Engineer: The target is armadillo repeat-containing protein 8 from Symbiodiniaceae, possibly just one domain of it, and the site is a mostly helical surface. The binder is a 76-residue minibinder.

Target sequence: MLSLHSENSRVQAFGCALLQSCACNSPEMRIRIGEMGGVEAIVQAMQQDLKAANVQAFGASALQSLAMQNQDNVRRCHKLKVVDLVADAMEAHPYSLKLREFGEMLTNTIEG

Starting binder: QTVLEVFARSRGEFLDDLRAAGILAPDDPGTDAEKVWRLWQRAKNSKDPRLQRIVARAYRNKERRLDELEARRRAQ

In silico complex, binder last:
Amino acid sequence: MLSLHSENSRVQAFGCALLQSCACNSPEMRIRIGEMGGVEAIVQAMQQDLKAANVQAFGASALQSLAMQNQDNVRRCHKLKVVDLVADAMEAHPYSLKLREFGEMLTNTIEG
Amino acid sequence: QTVLEVFARSRGEFLDDLRAAGILAPDDPGTDAEKVWRLWQRAKNSKDPRLQRIVARAYRNKERRLDELEARRRAQ
Repeated sequence: MLSLHSENSRVQAFGCALLQSCACNSPEMRIRIGEMGGVEAIVQAMQQDLKAANVQAFGASALQSLAMQNQDNVRRCHKLKVVDLVADAMEAHPYSLKLREFGEMLTNTIEG
Repeated sequence: QTVLEVFARSRGEFLDDLRAAGILAPDDPGTDAEKVWRLWQRAKNSKDPRLQRIVARAYRNKERRLDELEARRRAQ
């Protein structure tokens, strides 16, 4: 279902962007979104549509907002092997400056 | 105007569009994050054209605002 249409790619990018908008300015929302399964949902969106550069960039940006100053979300990212996922995404989309910026930040947040 | 202000504005407009369409009740409980989460899950599992159009508009508006912000930063 999620991988069958360009409309599904838009839905995935939308979800990532909106979760980021809730998390980026609220440590409490980072906690609540993590508890609701938001990290897992963003990772799933990125895995299902590696060819969609905007899904990768918004996904990486959303994960960075969730992981920032939140160790539970960092641990979720470790479990889901997000560093490997982001590396694959950046190799697939070498001209996406947004993806490179957020992917590098996210990797540093997870591994640092 | 900052990236954080763009995100907050885009989220607010999305939620308003959902209320205007009757998809989100005016008194729906919960935080904006909980509302966004529920509606994202619904949008992933639904072919409702009304919901899909609102999602598409929200995505385009966020992109447009980010592009406008980037353009202003380059002009400085």

How do they meet?

Analyst: Every structure and outcome here is computed rather than measured, and each comparison reflects how a structure prediction model rates that variant's interface. From binder helix 1, Arg11 hydrogen-bonds to the backbone of target Ser21, and the binder's Phe14 rests on the target's Phe14 and Leu18. Helix 2 sets Trp37 and Trp40 against target Leu19 and Ala41, while helix 3 reaches target Arg10 and Val11.

Engineer: What does lysine 62 to proline do, in binder helix 3?

Analyst: It scores below the starting design. Lys62 only grazes target Ala17 and Phe58, yet with proline the model cannot place the binder reliably. Proline lacks the backbone NH that a helix uses for hydrogen bonding, so a disturbed helix is the likely cause.

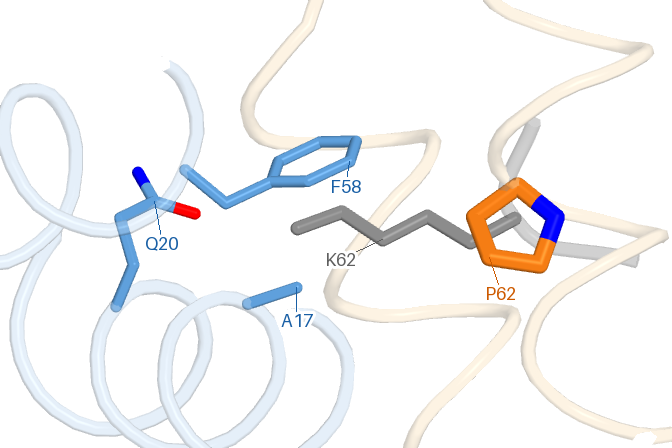
Lysine 62 to proline, with the old side chain gray, the new one orange, and target Ala17, Gln20 and Phe58 blue. Dashes in these pictures mark polar contacts in a single prediction; the text follows the consensus of the predictions, so the two can differ.

Engineer: And phenylalanine 14 to tyrosine, in binder helix 1?

Analyst: That scores about level with the start and is not kept. The ring stays on target Phe14 and Leu18 and also reaches Ala17, while binder Leu4 trades target Cys24 for Phe102. This pose seems to tolerate the hydroxyl without profiting from it.

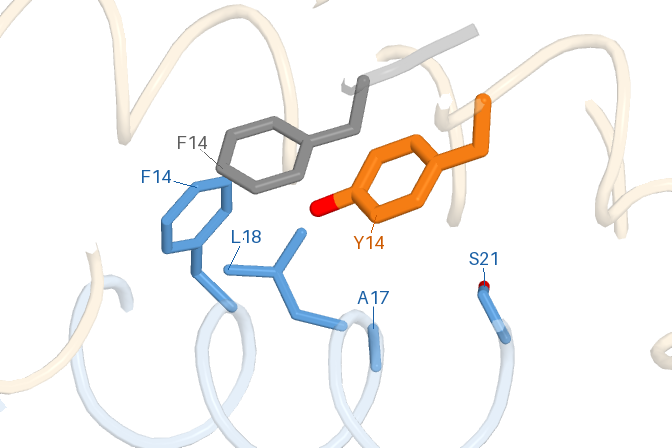
Phenylalanine 14 to tyrosine near target Phe14, Ala17, Leu18 and Ser21, with the old binder laid onto the new pose.

Engineer: How about alanine 56 to proline, in helix 3?

Analyst: The design scores below the start. Binder Ala56 has no lasting contact with the target, and the proline version has no dependable pose. Again I would infer damage to the helix.

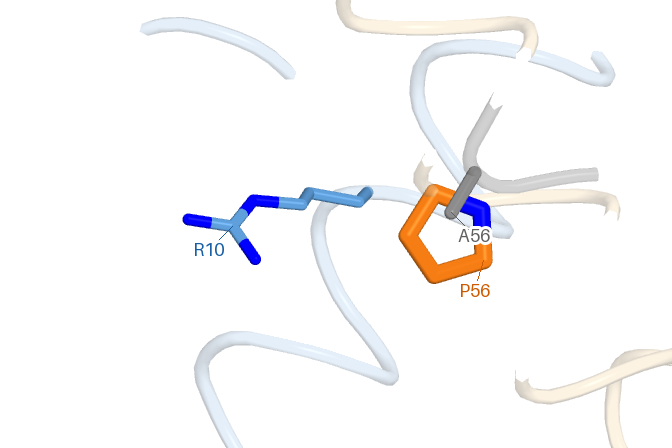
Alanine 56 to proline, with target Arg10.

Engineer: What about tyrosine 59 to isoleucine, in the same helix?

Analyst: It scores far above the start and becomes the best design so far. Tyr59 lies against target Arg10 and hydrogen-bonds to Asn54, whereas isoleucine settles among target Ala13, Phe14 and Phe58. The pose shifts, bringing binder Leu15 to target Ser21 and binder Leu18 to target Phe14. A compact, nonpolar side chain probably suits this aromatic patch well enough to outweigh the lost hydrogen bond.

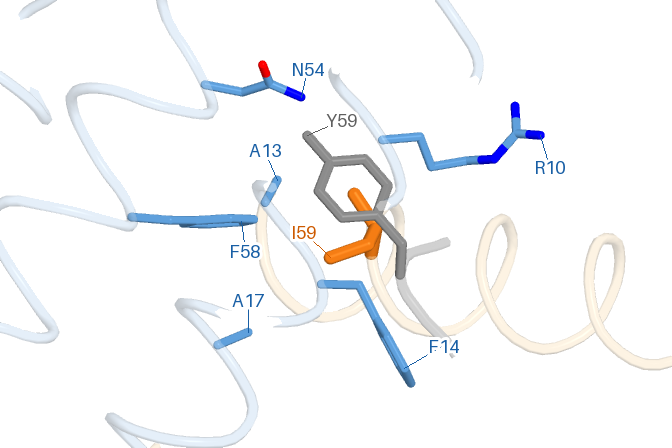
Tyrosine 59 to isoleucine among target Arg10, Ala13, Phe14, Asn54 and Phe58.

Engineer: With Ile59 in place, what does leucine 15 to valine do in helix 1?

Analyst: This one scores far below the best design so far. Leu15 touches target Ser21, while the shorter valine holds no steady contact, and binder Trp40 loses its hydrogen bond to the backbone of target Val11. Valine's shorter reach and weaker preference for helices may both contribute.

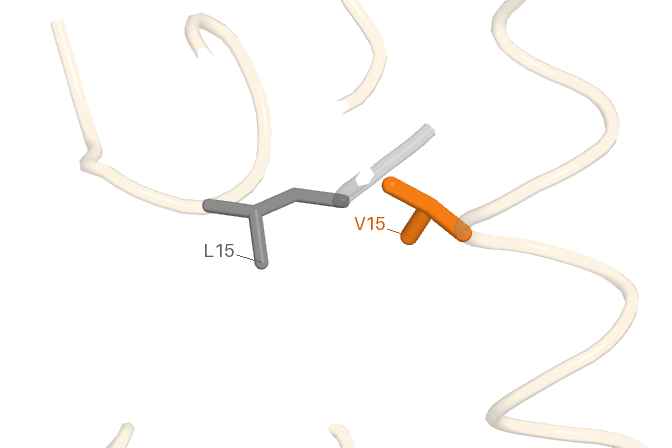
Leucine 15 to valine, with the old binder laid onto the new pose and no target residue near enough to draw.

Engineer: And lysine 62 to glutamine?

Analyst: It scores above the Ile59 design and is carried forward. In that design Lys62 lies on target Ala17 and Phe58 and hydrogen-bonds to Gln20; glutamine rests on target Phe14 instead. The binder shifts so that its Phe7 takes over Ala17 and Phe58, and a neutral side chain may sit more comfortably beside these nonpolar residues. Binder Leu15 also leaves target Ser21, so that contact alone is unlikely to explain the valine result.

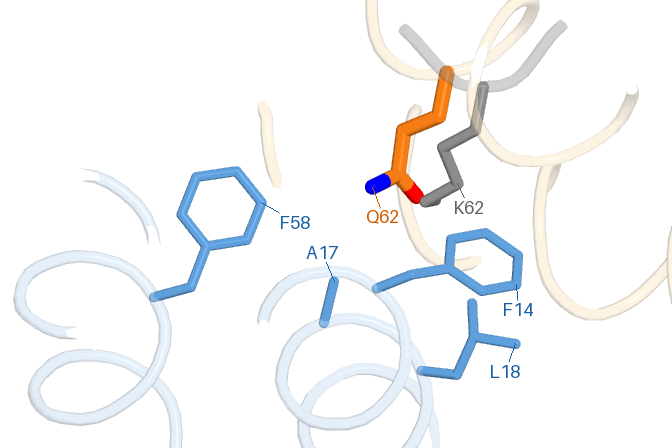
Lysine 62 to glutamine near target Phe14, Ala17, Leu18 and Phe58, with the two binders overlaid.

Engineer: Building on Ile59 and Gln62, what about arginine 60 to glutamine, in helix 3?

Analyst: The score is essentially unchanged, and Arg60 stays. Either side chain only brushes target Arg10, so there is probably little charge repulsion to relieve.

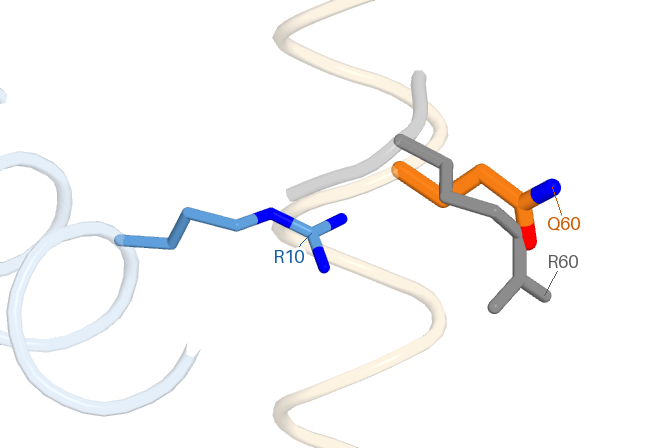
Arginine 60 to glutamine beside target Arg10.

Engineer: How does arginine 11 to asparagine fare, in helix 1?

Analyst: It scores far below the best design so far. Arg11 lies along target Ser21 and Cys22 and hydrogen-bonds to both the backbone and side chain of Ser21. With asparagine, no reliable pose emerges. It is plausibly too short to do the same work, and it is less at home in a helix.

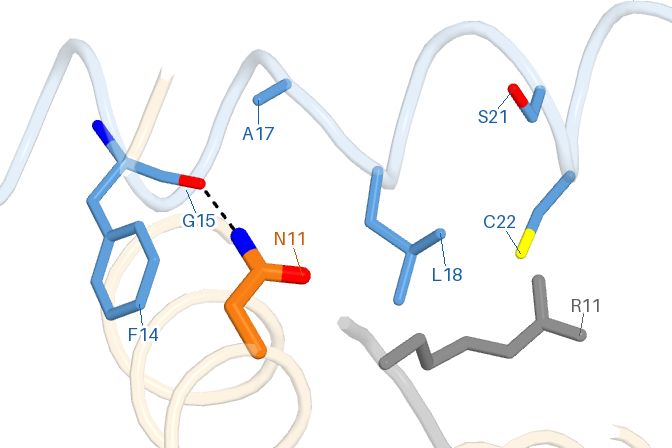
Arginine 11 to asparagine, with target residues including Leu18, Ser21 and Cys22.

Engineer: What does phenylalanine 14 to tyrosine do on this version of the binder?

Analyst: Now it scores far below the best design so far. As before, tyrosine touches target Phe14, Ala17 and Leu18, but here the pose shifts. Binder Arg11 loses its hydrogen bond to the side chain of target Ser21, and binder Leu4 and Phe7 leave target Gln20 and Ala17. Accommodating the hydroxyl seems to displace helix 1, so a mutation that is harmless in one design can be costly in another.

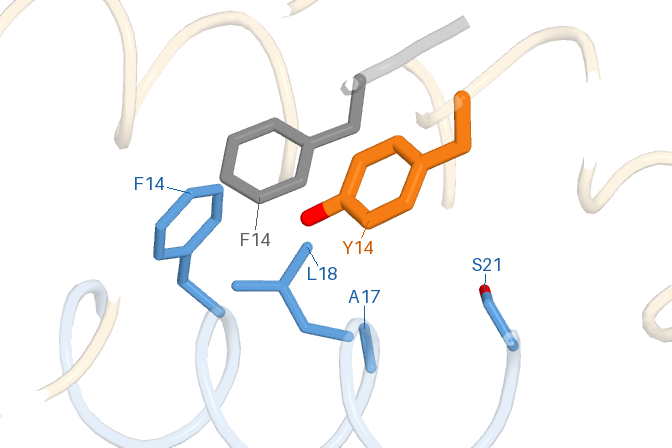
Phenylalanine 14 to tyrosine in overlaid binders, beside target Phe14, Ala17, Leu18 and Ser21.

Engineer: And glutamine 62 to proline?

Analyst: The result scores far below the glutamine version. The binder adopts a different pose, with residue 62 on target Leu18 instead of Phe14. As with the earlier prolines, distortion of helix 3 is a reasonable inference.

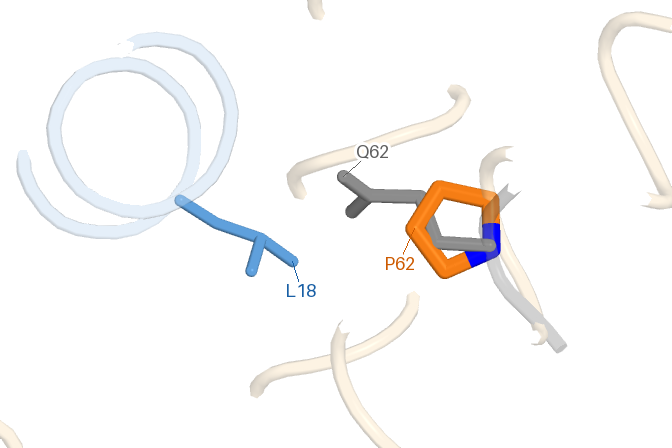
Glutamine 62 to proline near target Leu18, with the old binder laid onto the new pose.

Engineer: Further along helix 3, what about leucine 66 to phenylalanine?

Analyst: That scores far below the best design so far. Both side chains meet target Phe58, but binder Val3 and Leu4 now touch target Phe102, while helix 2 loses contacts with target Ile33, Leu19 and Ala41. The bulkier ring may be accommodated at the expense of packing elsewhere.

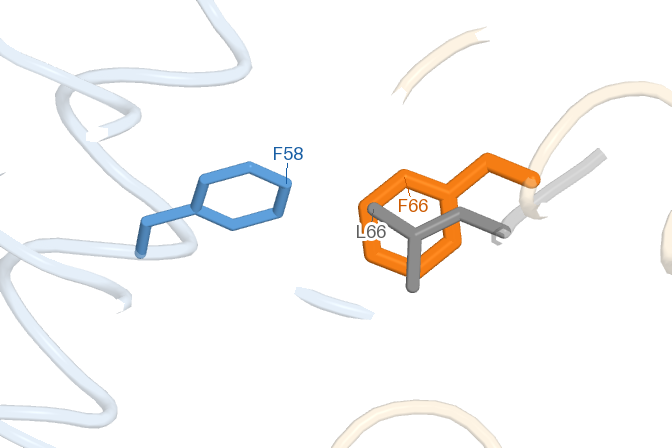
Leucine 66 to phenylalanine beside target Phe58.

Engineer: What happens with isoleucine 59 to leucine?

Analyst: Leucine scores far below isoleucine. In the current pose Ile59 touches target Arg10, Val11 and Phe14. Leucine misses Val11, and binder Val36 comes off target Leu19. The two side chains are the same size, which suggests that the position of the branch matters.

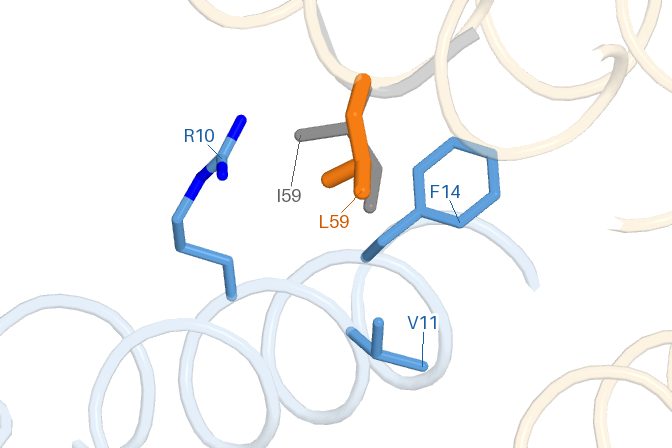
Isoleucine 59 to leucine, with target Arg10, Val11 and Phe14.

Engineer: And the binder's phenylalanine 14 to isoleucine?

Analyst: It scores far below the best design so far. Where the ring sits against target Phe14 and Leu18, isoleucine merely skims Ala17, Leu18 and Ser21. The pose shifts, and binder Phe7 leaves target Ala17 and Phe58. This position appears to need the reach and flat face of a ring as well as nonpolar character.

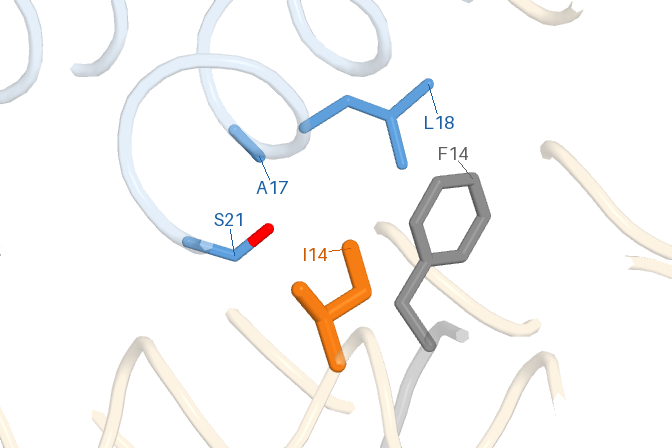
Phenylalanine 14 to isoleucine in overlaid binders, near target Ala17, Leu18 and Ser21.

Engineer: How about isoleucine 59 to serine?

Analyst: Serine scores below isoleucine. It still reaches target Arg10, Val11 and Phe14, but a small polar group presumably covers them less well. Elsewhere, binder Val36 loses target Leu19, binder Thr31 loses target Met29, and binder Arg11 loses its hydrogen bond to the side chain of target Ser21.

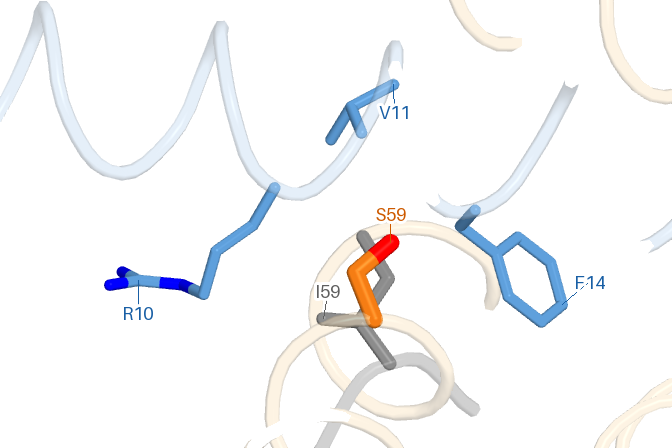
Isoleucine 59 to serine, with target Arg10, Val11 and Phe14.

Engineer: And isoleucine 59 to alanine?

Analyst: This design scores far below the best so far. Alanine keeps target Arg10 and Phe14 but misses Val11, although binder Val55 picks it up, and binder Val36 again leaves target Leu19. Leucine and alanine both lose Val11 and cost more than serine, so touching it from position 59 may matter in this pose.

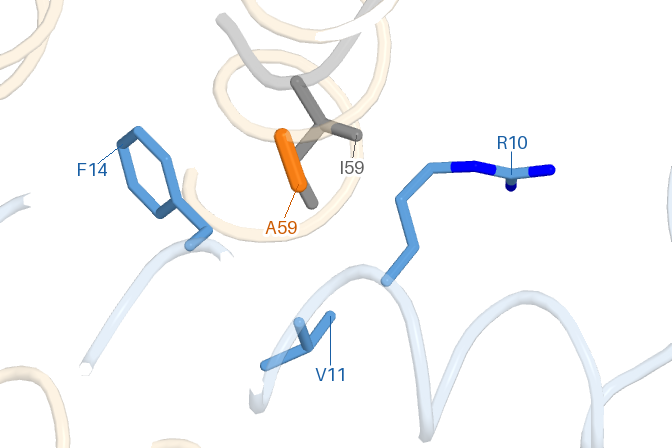
Isoleucine 59 to alanine, with target Arg10, Val11 and Phe14.

Engineer: What does tryptophan 37 to leucine do, in helix 2?

Analyst: It scores above the best design so far and takes its place. Tryptophan spreads over target Met36, Gly37, Gly38 and Ala41, while leucine keeps Met36 and Gly38 and reaches Leu19. Binder Trp40 gains target Cys16 and Ile42, and binder Arg11 gains target Leu18. A smaller neighbor one turn away may let Trp40 seat more fully.

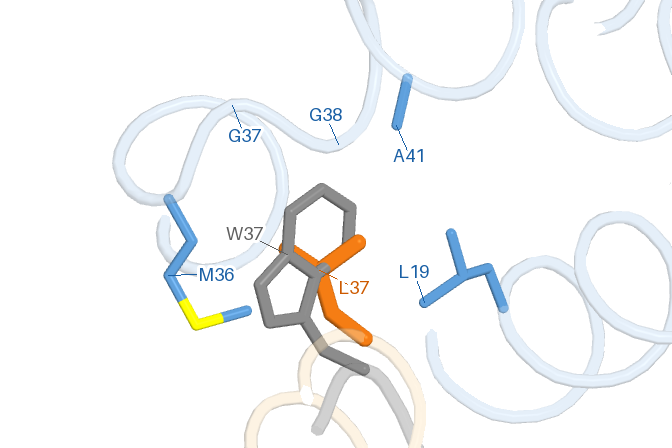
Tryptophan 37 to leucine among target Leu19, Met36, Gly37, Gly38 and Ala41.

Engineer: With Leu37 carried forward, what about arginine 11 to glutamine?

Analyst: Glutamine scores below arginine. It still touches target Leu18 and Ser21, but it loses Cys22 and hydrogen-bonds to the Leu18 backbone instead of to Ser21. The pose shifts, and binder Trp40 loses its hydrogen bond to target Val11. Together with the asparagine result, this suggests that arginine's length and hydrogen-bonding tip help hold the binder in register.

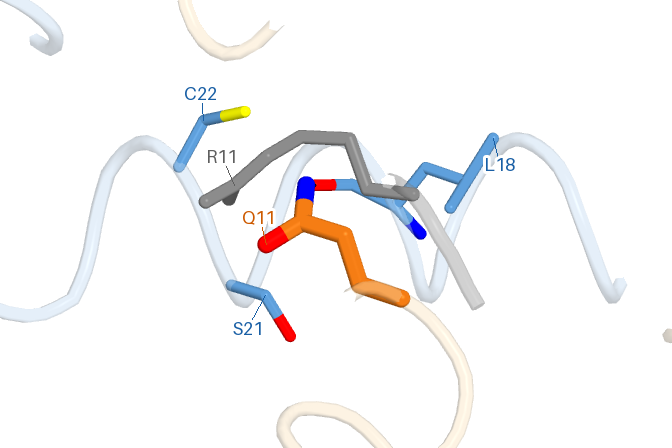
Arginine 11 to glutamine beside target Leu18, Ser21 and Cys22.

Engineer: And threonine 31 to glutamate, in the loop before helix 2?

Analyst: It scores below the best design so far. Threonine rests against target Met29, which glutamate hardly reaches. The binder shifts, its Leu4 leaving target Gln20 and Cys24 and its Phe7 leaving target Ala17. A charged group may be a poor partner for methionine, though the contacts do not explain why helix 1 responds.

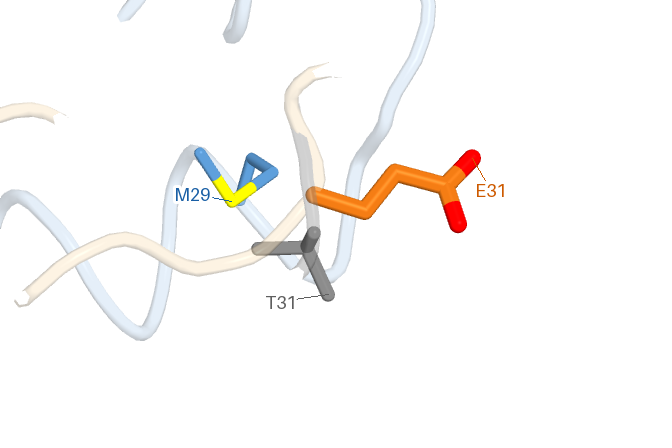
Threonine 31 to glutamate near target Met29, with the old binder laid onto the new pose.

Engineer: Which design is best overall?

Analyst: The one combining tyrosine 59 to isoleucine, lysine 62 to glutamine and tryptophan 37 to leucine. It scores far above the start and its interface is predicted with confidence, though whether it really binds is unknown.

Final binder: QTVLEVFARSRGEFLDDLRAAGILAPDDPGTDAEKVLRLWQRAKNSKDPRLQRIVARAIRNQERRLDELEARRRAQ

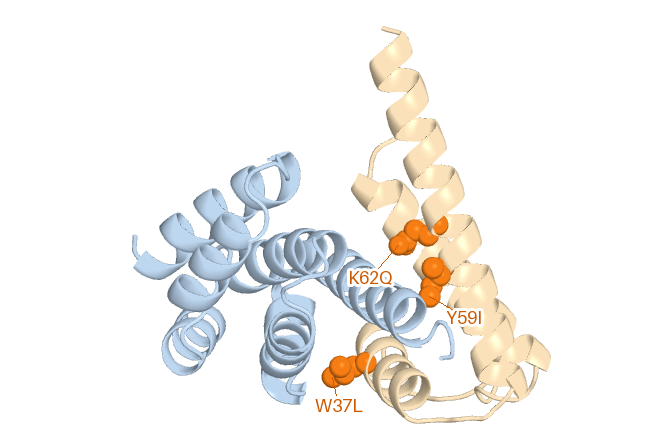
The whole final complex, with the target pale blue, the binder pale orange, and binder Leu37, Ile59 and Gln62 as orange spheres.

Engineer: So what does this target want from a binder?

Analyst: The predictions favor closely fitted nonpolar side chains over target Val11, Phe14, Leu18 and Leu19. On the binder, that means isoleucine at 59, phenylalanine at 14 and leucine at 37 beside Trp40. They also favor neutral glutamine at 62 against target Phe14, leucine at 66 against target Phe58, threonine at 31 against target Met29, and arginine at 11 to hydrogen-bond with target Ser21. Binder Trp40 packs extensively, and binder Glu34 and Glu63 form salt bridges with target Arg32 and Arg10 respectively, but no mutation tests those positions.

In the binder, the predictions argue against proline in helix 3, shorter amides at 11, tyrosine or isoleucine at 14, valine at 15 and glutamate at 31. Shape seems to count for more than bulk: leucine is favored over the larger aromatic residue at both 37 and 66, yet it cannot stand in for isoleucine at 59.